The target was an immunoglobulin C1-set domain-containing protein from Boreoeutheria.

Target sequence: DKNLDADVSPKPTIFLPSIAETKLQKAGTYLCLLEKFFPDIIKIHWQEKKSNTILRSQEGNTMKTNDTYMKFSWLMVPEKSLDKEHRCIVRHENHKNGVDQEIIFPPIKTGMCLRISSVRTLL

Starting minibinder sequence: GRRRERRIERRARRPRRALARAGSIARIRRLARIVQRFALRYAGNSQVRVLWLFADVVLDSDDEDDIREAARLMRFRLLEILQTLRARRRANQ

The predicted pose of the binder on its target:
Amino acid sequence: DKNLDADVSPKPTIFLPSIAETKLQKAGTYLCLLEKFFPDIIKIHWQEKKSNTILRSQEGNTMKTNDTYMKFSWLMVPEKSLDKEHRCIVRHENHKNGVDQEIIFPPIKTGMCLRISSVRTLL
Amino acid sequence: GRRRERRIERRARRPRRALARAGSIARIRRLARIVQRFALRYAGNSQVRVLWLFADVVLDSDDEDDIREAARLMRFRLLEILQTLRARRRANQ
């Protein structure tokens, strides 16, 4: 099929906390970047693996980039919670079969730093 | 003639492009250091924290693609913060 622009579901990139942040703030930030989605309506929430409680998080505005959209969402946790698995859950009408996308953020060992590219493919 | 001329042009473009890319990375890292200093002064502000995180990736990575992507995101976040501040000023008038 010549129409290859049909995949406008959100494309995730994750950022894991760094050593520098942990030292400076006694906290770590998990960040989820969603890109190249259309239309602009998107819902993002965060959970810890062993809890159905929606964690209090923050997000930027949805921004237009070319013909699609992008949005950041981030979760700051205290240092003691970094040893737990966290999830970014994304709802968008163009996810296949209407299933929410779960993006897994692994626990962080002391001294570990992960790059953007090392975690892009968790899905 | 033409083959020699094409080879010369290819050689000239390759070195200039490589130097331009290396200089571009150096400029990106200089900006990231400025952003980190700024962000440290406002370390309690969650909106500024994300700028610091992207700058940290720029300075800590040795992968050019990661550096450029983090720099792009740093600039987008800065633009978003400026737009929010502009909107607040209009609402207060």
């Amino acid at each position: 099929d010549k129409n290859l622009d049909a995949d406008v579901s959100p494309k995730p990139t994750i950022f894991l906390p760094s050593i520098a942040e942990t030292k400076l703030q006694k906290a770590g930030t998990y960040l989820c970047l969603l890109e190249k989605f259309f239309p602009d309506i998107i819902k993002i929430h965060w959970q810890e693996k062993k809890s159905n409680t929606i964690l209090r998080s923050q997000e930027g505005n949805t921004m237009k980039t070319n013909d699609t959209y992008m949005k950041f969402s981030w979760l700051m946790v205290p240092e003691k919670s970094l040893d737990k698995e966290h999830r970014c859950i994304v709802r968008h009408e163009n996810h296949k079969n209407g299933v929410d996308q779960e993006i897994i953020f692994p626990p962080i060992k002391t001294g570990m730093c992960l790059r953007i590219s090392s975690v892009r493919t968790l899905l | 003639g033409r083959r020699r001329e094409r080879r010369i042009e290819r050689r000239a473009r390759r070195p200039r492009r490589a130097l331009a890319r290396a200089g571009s990375i150096a400029r990106i890292r200089r900006l990231a250091r400025i952003v980190q200093r700024f962000a440290l002064r406002y370390a309690g502000n969650s909106q500024v924290r994300v700028l610091w995180l992207f700058a940290d990736v720029v300075l800590d990575s040795d992968d050019e693609d990661d550096i450029r992507e983090a720099a792009r995101l740093m600039r987008f976040r800065l633009l978003e913060i400026l737009q929010t501040l502009r909107a607040r000023r209009r609402a207060n008038q």

All structures and outcomes described here were predicted by a model, and none was measured experimentally.

## Mutant 1: R77M

R77M ranked higher than the starting design and became the incumbent. In binder helix 4, Arg77 had rested against target Trp74; methionine kept that contact and also reached target Phe72. A flexible, uncharged side chain probably suited this aromatic surface better. Other contacts shifted too, with binder Leu53 trading target Thr29 for Phe15.

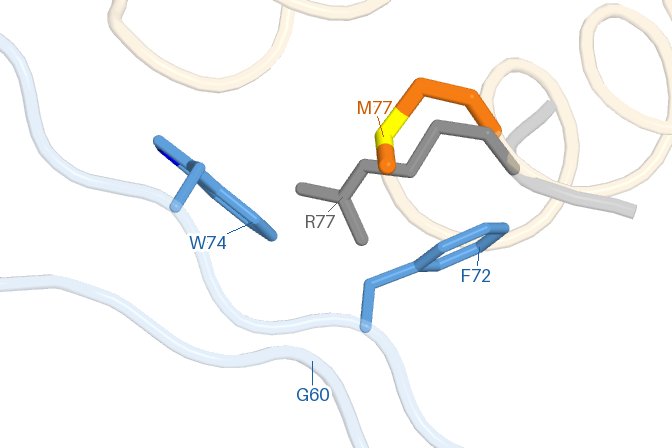
R77M is shown with the old side chain in gray, the new one in orange, and target Gly60, Phe72 and Trp74 in blue. In every panel, a dashed line is a polar contact in that particular model; only those that persist from model to model count as bonds in the text.

## Mutant 2: D56S, R72H, F76H

Together, D56S, R72H and F76H left computed binding about level, and the incumbent stayed. In helix 3, Ser56 lost the aspartate's hydrogen bond to target Ser18. In helix 4, His72 gave up the salt bridge to target Glu35, while His76 retained target Met63 but not Met70 or Phe72. These contacts appeared dispensable, although the edits could have offset one another.

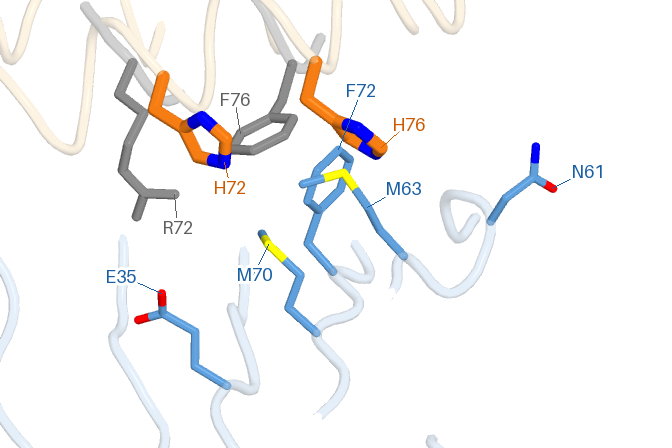
F76H and R72H are shown beside target Glu35, Met63, Met70 and Phe72.

## Mutant 3: E80Y

With E80Y, the modelled interface deteriorated, and the edit was dropped. Glu80 in binder helix 4 had hydrogen-bonded to the backbone of target Asn61 and lain against Gly60 and Met63. Tyrosine bonded to the backbone of target Glu59 instead and lost Met63. The bulky ring may have placed its polar tip poorly for the Asn61 backbone.

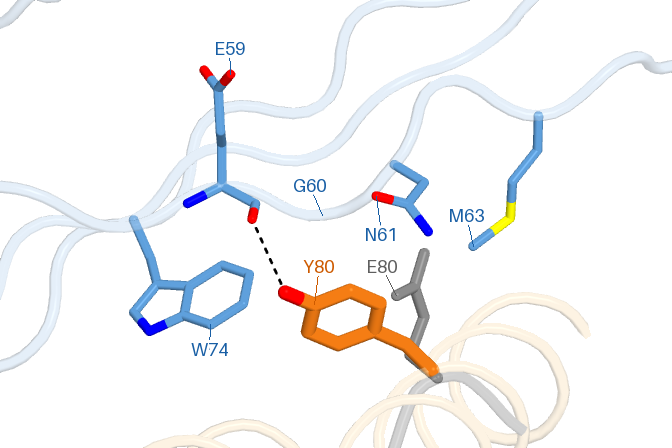
E80Y appears with target Glu59, Gly60, Asn61 and Met63.

## Mutant 4: D56E, D60Q

The pairing of D56E and D60Q ranked about the same as the incumbent and was not kept. The longer Glu56 only grazed target Ser18 and Ala20, without the hydrogen bond, and Gln60 lost a marginal contact with target Cys113. Again, helix 3 gave up its bond to Ser18 at no evident net cost.

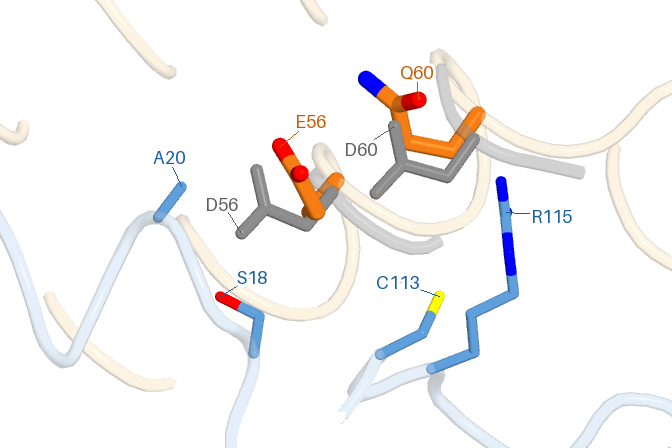
D56E and D60Q are drawn with target Ser18, Ala20, Cys113 and Arg115.

## Mutant 5: W52F, E69Y, E80Q

Combining W52F, E69Y and E80Q gave a predicted gain, and all three were carried forward. Phe52 in helix 3 kept target Ala20 and Glu21 but no longer reached Leu24 or Gln25. In helix 4, Glu69 had sat near the like charge of target Glu35, whereas tyrosine lay against that residue and hydrogen-bonded to it. Gln80 preserved the bond to the target Asn61 backbone. Relief of charge repulsion was a plausible contributor, but no edit was tested alone.

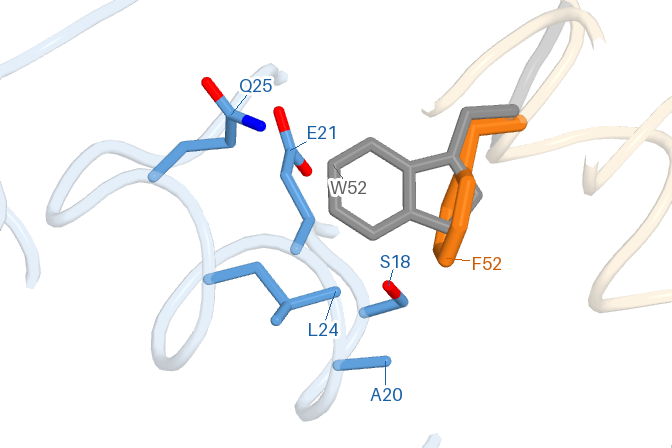
W52F is shown among target Ser18, Ala20, Glu21, Leu24 and Gln25.

## Mutant 6: L79R

L79R made no appreciable difference to computed binding, so the incumbent stood. Leu79 in binder helix 4 had no stable target contact, and arginine merely brushed target Met63, suggesting a peripheral position. The salt bridge between binder Arg72 and target Glu35 disappeared without an apparent penalty.

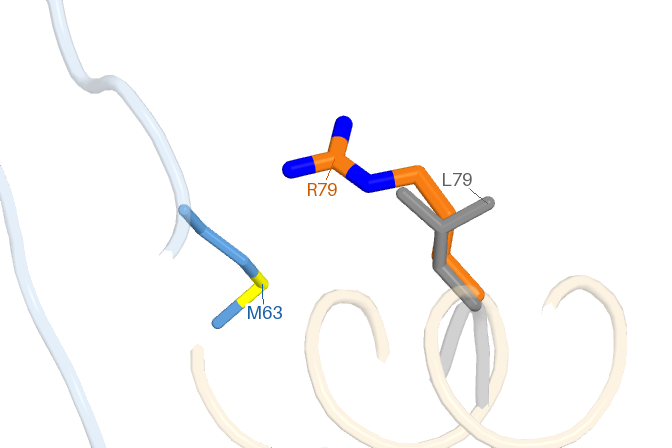
L79R is shown next to target Met63.

## Mutant 7: Q36R, L40E

The mutant carrying Q36R and L40E was superior by the score and became the incumbent. Both edits lay in helix 2, where position 36 had no lasting target contact before or after, and position 40 met target Leu24 with either side chain. Binder Ala43 gained contact with target Gln25, while polar links to target Trp74 and Glu35 were lost. The contacts did not clearly explain the gain.

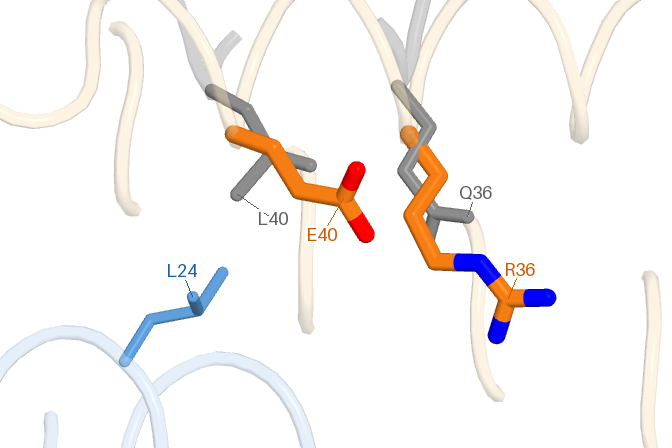
L40E and Q36R appear with target Leu24.

## Mutant 8: F54R, D56K, S61R

F54R, D56K and S61R together produced a large predicted loss and were discarded. The binder could no longer be placed reliably, so its new contacts were unknown. In the incumbent, Phe54 of helix 3 had nestled against target Phe15, Leu31 and Phe72, Asp56 had bonded to target Ser18, and loop residue Ser61 had made no consistent contact. Putting a charge into the hydrophobic patch was a likely cause, though this mutant did not isolate it.

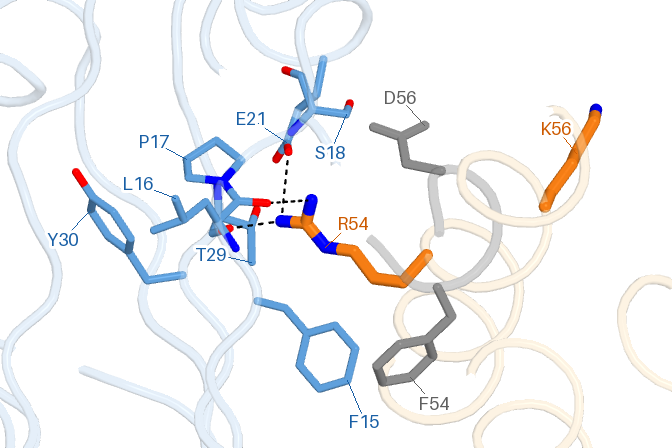
F54R and D56K are drawn with target Phe15, Leu16, Pro17, Ser18 and Glu21.

## Mutant 9: L79R

Tried on the newer incumbent, L79R again left the ranking essentially unchanged and was not adopted. Arginine made the same glancing contact with target Met63, where leucine had made no steady one. A hydrogen bond appeared between binder Gln83 and target Asn61 but brought no clear benefit.

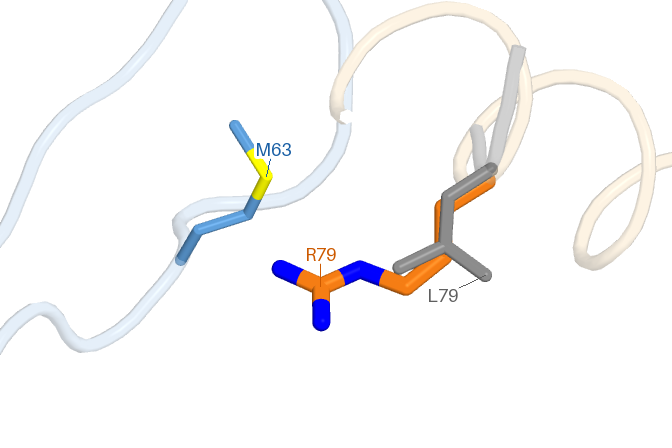
L79R is drawn alongside target Met63.

## Mutant 10: E40S, A43P, L53K

Computed binding went down with E40S, A43P and L53K, and none was retained. Ser40 lost target Leu24, and Pro43, in a binder loop, scarcely reached target Gln25. Leu53 had lain against target Phe15, Ser18 and Leu31; lysine instead formed a salt bridge with target Glu21 and hydrogen bonds to the backbone of Leu16 and Thr29. Binder Phe52 and Asp56 also lost interactions. The new polar bonds may not have repaid the lost hydrophobic packing, although the other edits could have contributed.

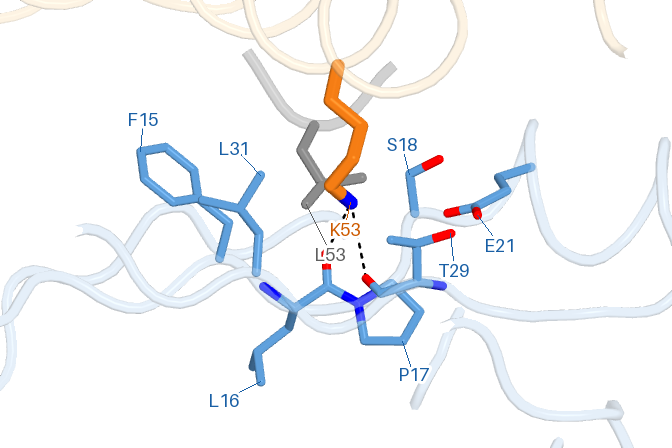
L53K is shown with target Phe15, Leu16, Ser18, Glu21, Thr29 and Leu31.

## Mutant 11: A43M

A43M was on a par with the incumbent, which remained in place. Methionine touched target Gln25 just as alanine had, so the larger loop residue found no new partner. Elsewhere, binder Arg72 regained its salt bridge to target Glu35, while some packing against target Leu31 and Trp74 was lost.

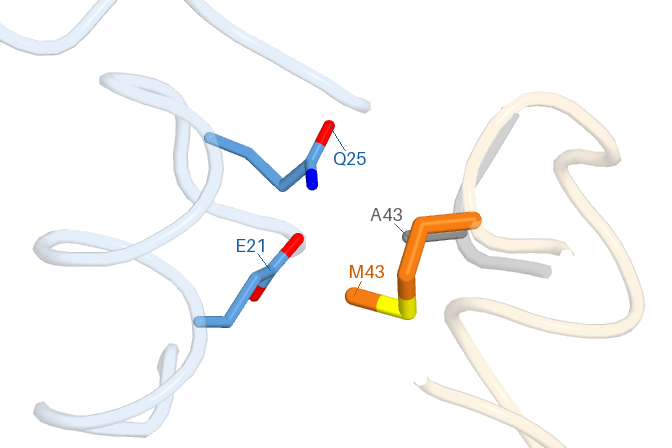
A43M appears beside target Glu21 and Gln25.

## Mutant 12: I25P, F76I

The modelled interface improved with I25P and F76I, and both entered the incumbent. Position 25 in helix 2 made no persistent target contact in either form. Ile76 covered target Met63, Met70 and Phe72, as phenylalanine had. Binder Val57 gained contact with target Ser118, and binder Gln83 bonded to target Asn61. Isoleucine may have fitted the nonpolar patch better, or proline may have adjusted the binder's fold; the two could not be separated.

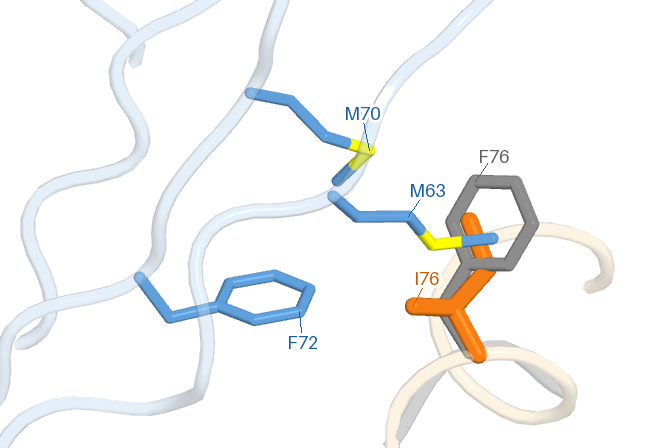
F76I is shown against target Met63, Met70 and Phe72.

## Mutant 13: V50I, Q80K

With V50I and Q80K, the mutant ranked far lower and was rejected. Ile50 in helix 3 retained valine's partners, target Leu31 and Trp74. Lys80 lost both the packing against target Gly60 and the bond to the Asn61 backbone, and binder Gln83 also lost its bond to Asn61. Unlike glutamate and glutamine, a charged lysine side chain cannot accept a hydrogen bond, which may have mattered. Crowding by the larger Ile50 was also possible.

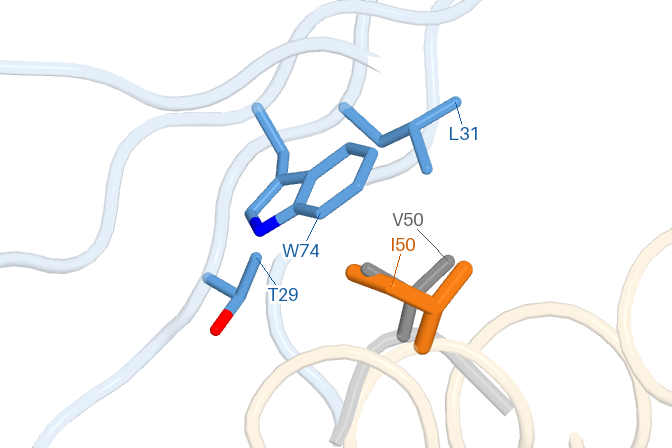
V50I is drawn with target Thr29, Leu31 and Trp74.

## Mutant 14: L53E, F54H

L53E and F54H sent computed binding sharply down, and the incumbent was kept. No trustworthy arrangement of the complex emerged. Binder Leu53 and Phe54 had both covered target Phe15 and Leu31, so replacing them with a charged and a polar side chain probably dismantled the hydrophobic center of the interface.

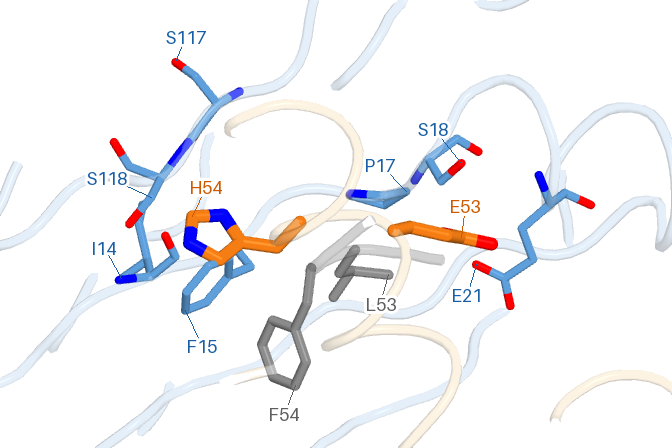
L53E and F54H are overlaid on the earlier design's pose, near target Phe15, Pro17, Ser18 and Glu21.

## Mutant 15: F54D

F54D alone was far inferior by the score and was set aside. The binder's position again became too uncertain to assign contacts. This single edit showed how sensitive position 54 was: a short, charged aspartate presumably could neither fill the ring's space against target Phe15, Leu31 and Phe72 nor tolerate burial there.

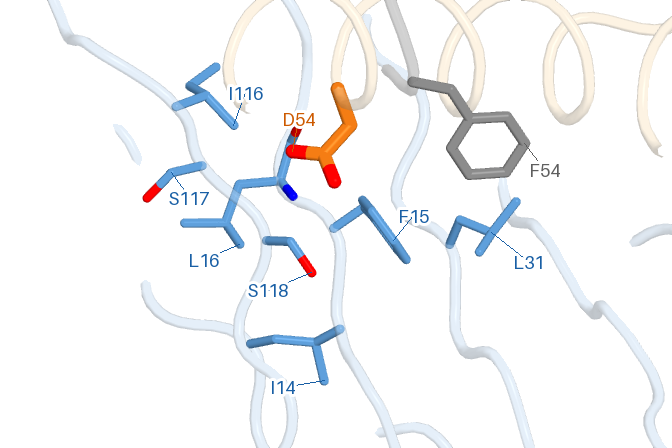
F54D is superimposed on the earlier design's pose, with target Ile14, Phe15, Leu16 and Leu31.

## Mutant 16: Y69L

A predicted loss followed Y69L, so tyrosine stayed. Tyr69 had hydrogen-bonded to target Glu35 and leaned on target Arg120, whereas leucine only skimmed target Thr13, Phe15, Leu33 and Val119. Binder Leu53 also lost target Leu31. Hydrophobicity alone seemed insufficient at position 69, where tyrosine offered both reach and an uncharged hydrogen-bond donor.

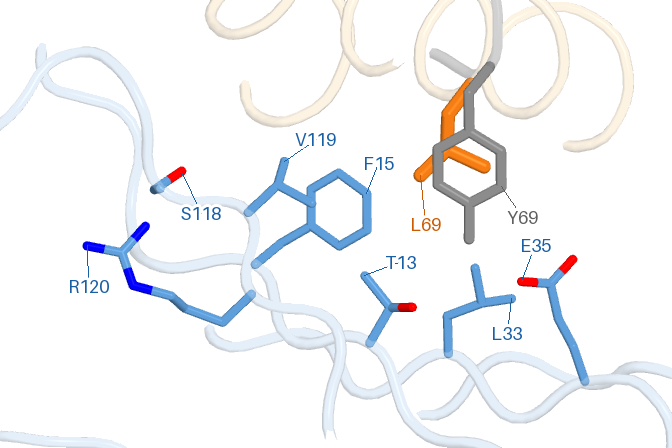
Y69L appears among target Thr13, Phe15, Leu33, Glu35, Val119 and Arg120.

## Mutant 17: E40Q, S46N, F52V

The ranking held roughly steady with E40Q, S46N and F52V, and the edits were not carried forward. Gln40 still met target Leu24. In helix 3, Asn46 exchanged serine's hydrogen bond to target Gln58 for one to Trp74, while Val52 lost most of the ring's packing against target Ser18, Ala20 and Glu21. Either these positions were tolerant or their effects cancelled.

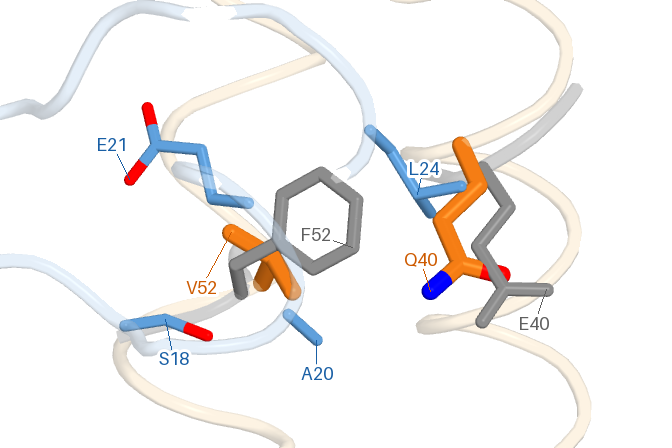
F52V and E40Q are shown with target Ser18, Ala20, Glu21 and Leu24.

## The final design

Mutant 12 was the best overall and ranked far higher than the starting design, with a confidently predicted interface. It carried I25P, Q36R, L40E, W52F, E69Y, F76I, R77M and E80Q.

Final sequence: GRRRERRIERRARRPRRALARAGSPARIRRLARIVRRFAERYAGNSQVRVLFLFADVVLDSDDEDDIRYAARLMRIMLLQILQTLRARRRANQ

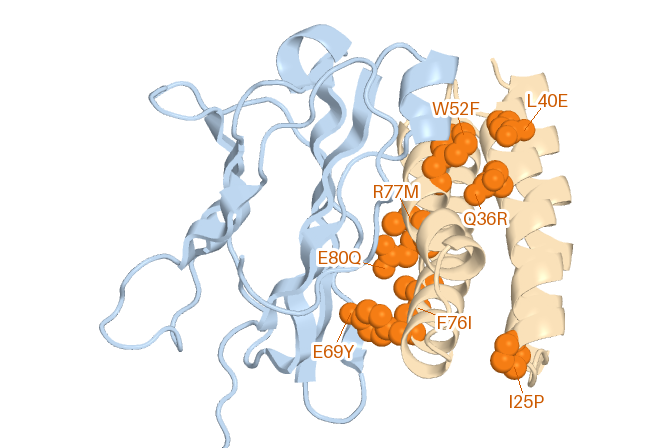
The whole final complex is shown with the target in pale blue, the binder in pale orange, and side chains that differ from the start as orange spheres.

## What the predictions favored

The predictions favored a hydrophobic face on binder helices 3 and 4. Leu53 and Phe54 covered target Phe15 and Leu31, with the clearest evidence supporting a large nonpolar residue at 54. Val50 and the unedited Leu73 extended that face. Methionine was preferred over arginine at binder position 77, against target Phe72 and Trp74, and isoleucine was well accommodated at 76.

Around this core, the favored polar contacts came from binder Tyr69, bonding to target Glu35, and from glutamine or glutamate at binder position 80, bonding to the target Asn61 backbone. Binder positions 43 and 79 each accepted a different side chain, and the polar bonds of binder Asp56 and Arg72 seemed less important.

The changes to avoid, by these predictions, were charged or polar residues at binder position 54, leucine at 69 and tyrosine at 80. Charges at 53, lysine at 80 and isoleucine at 50 were also suspect, although they were tested only alongside other edits.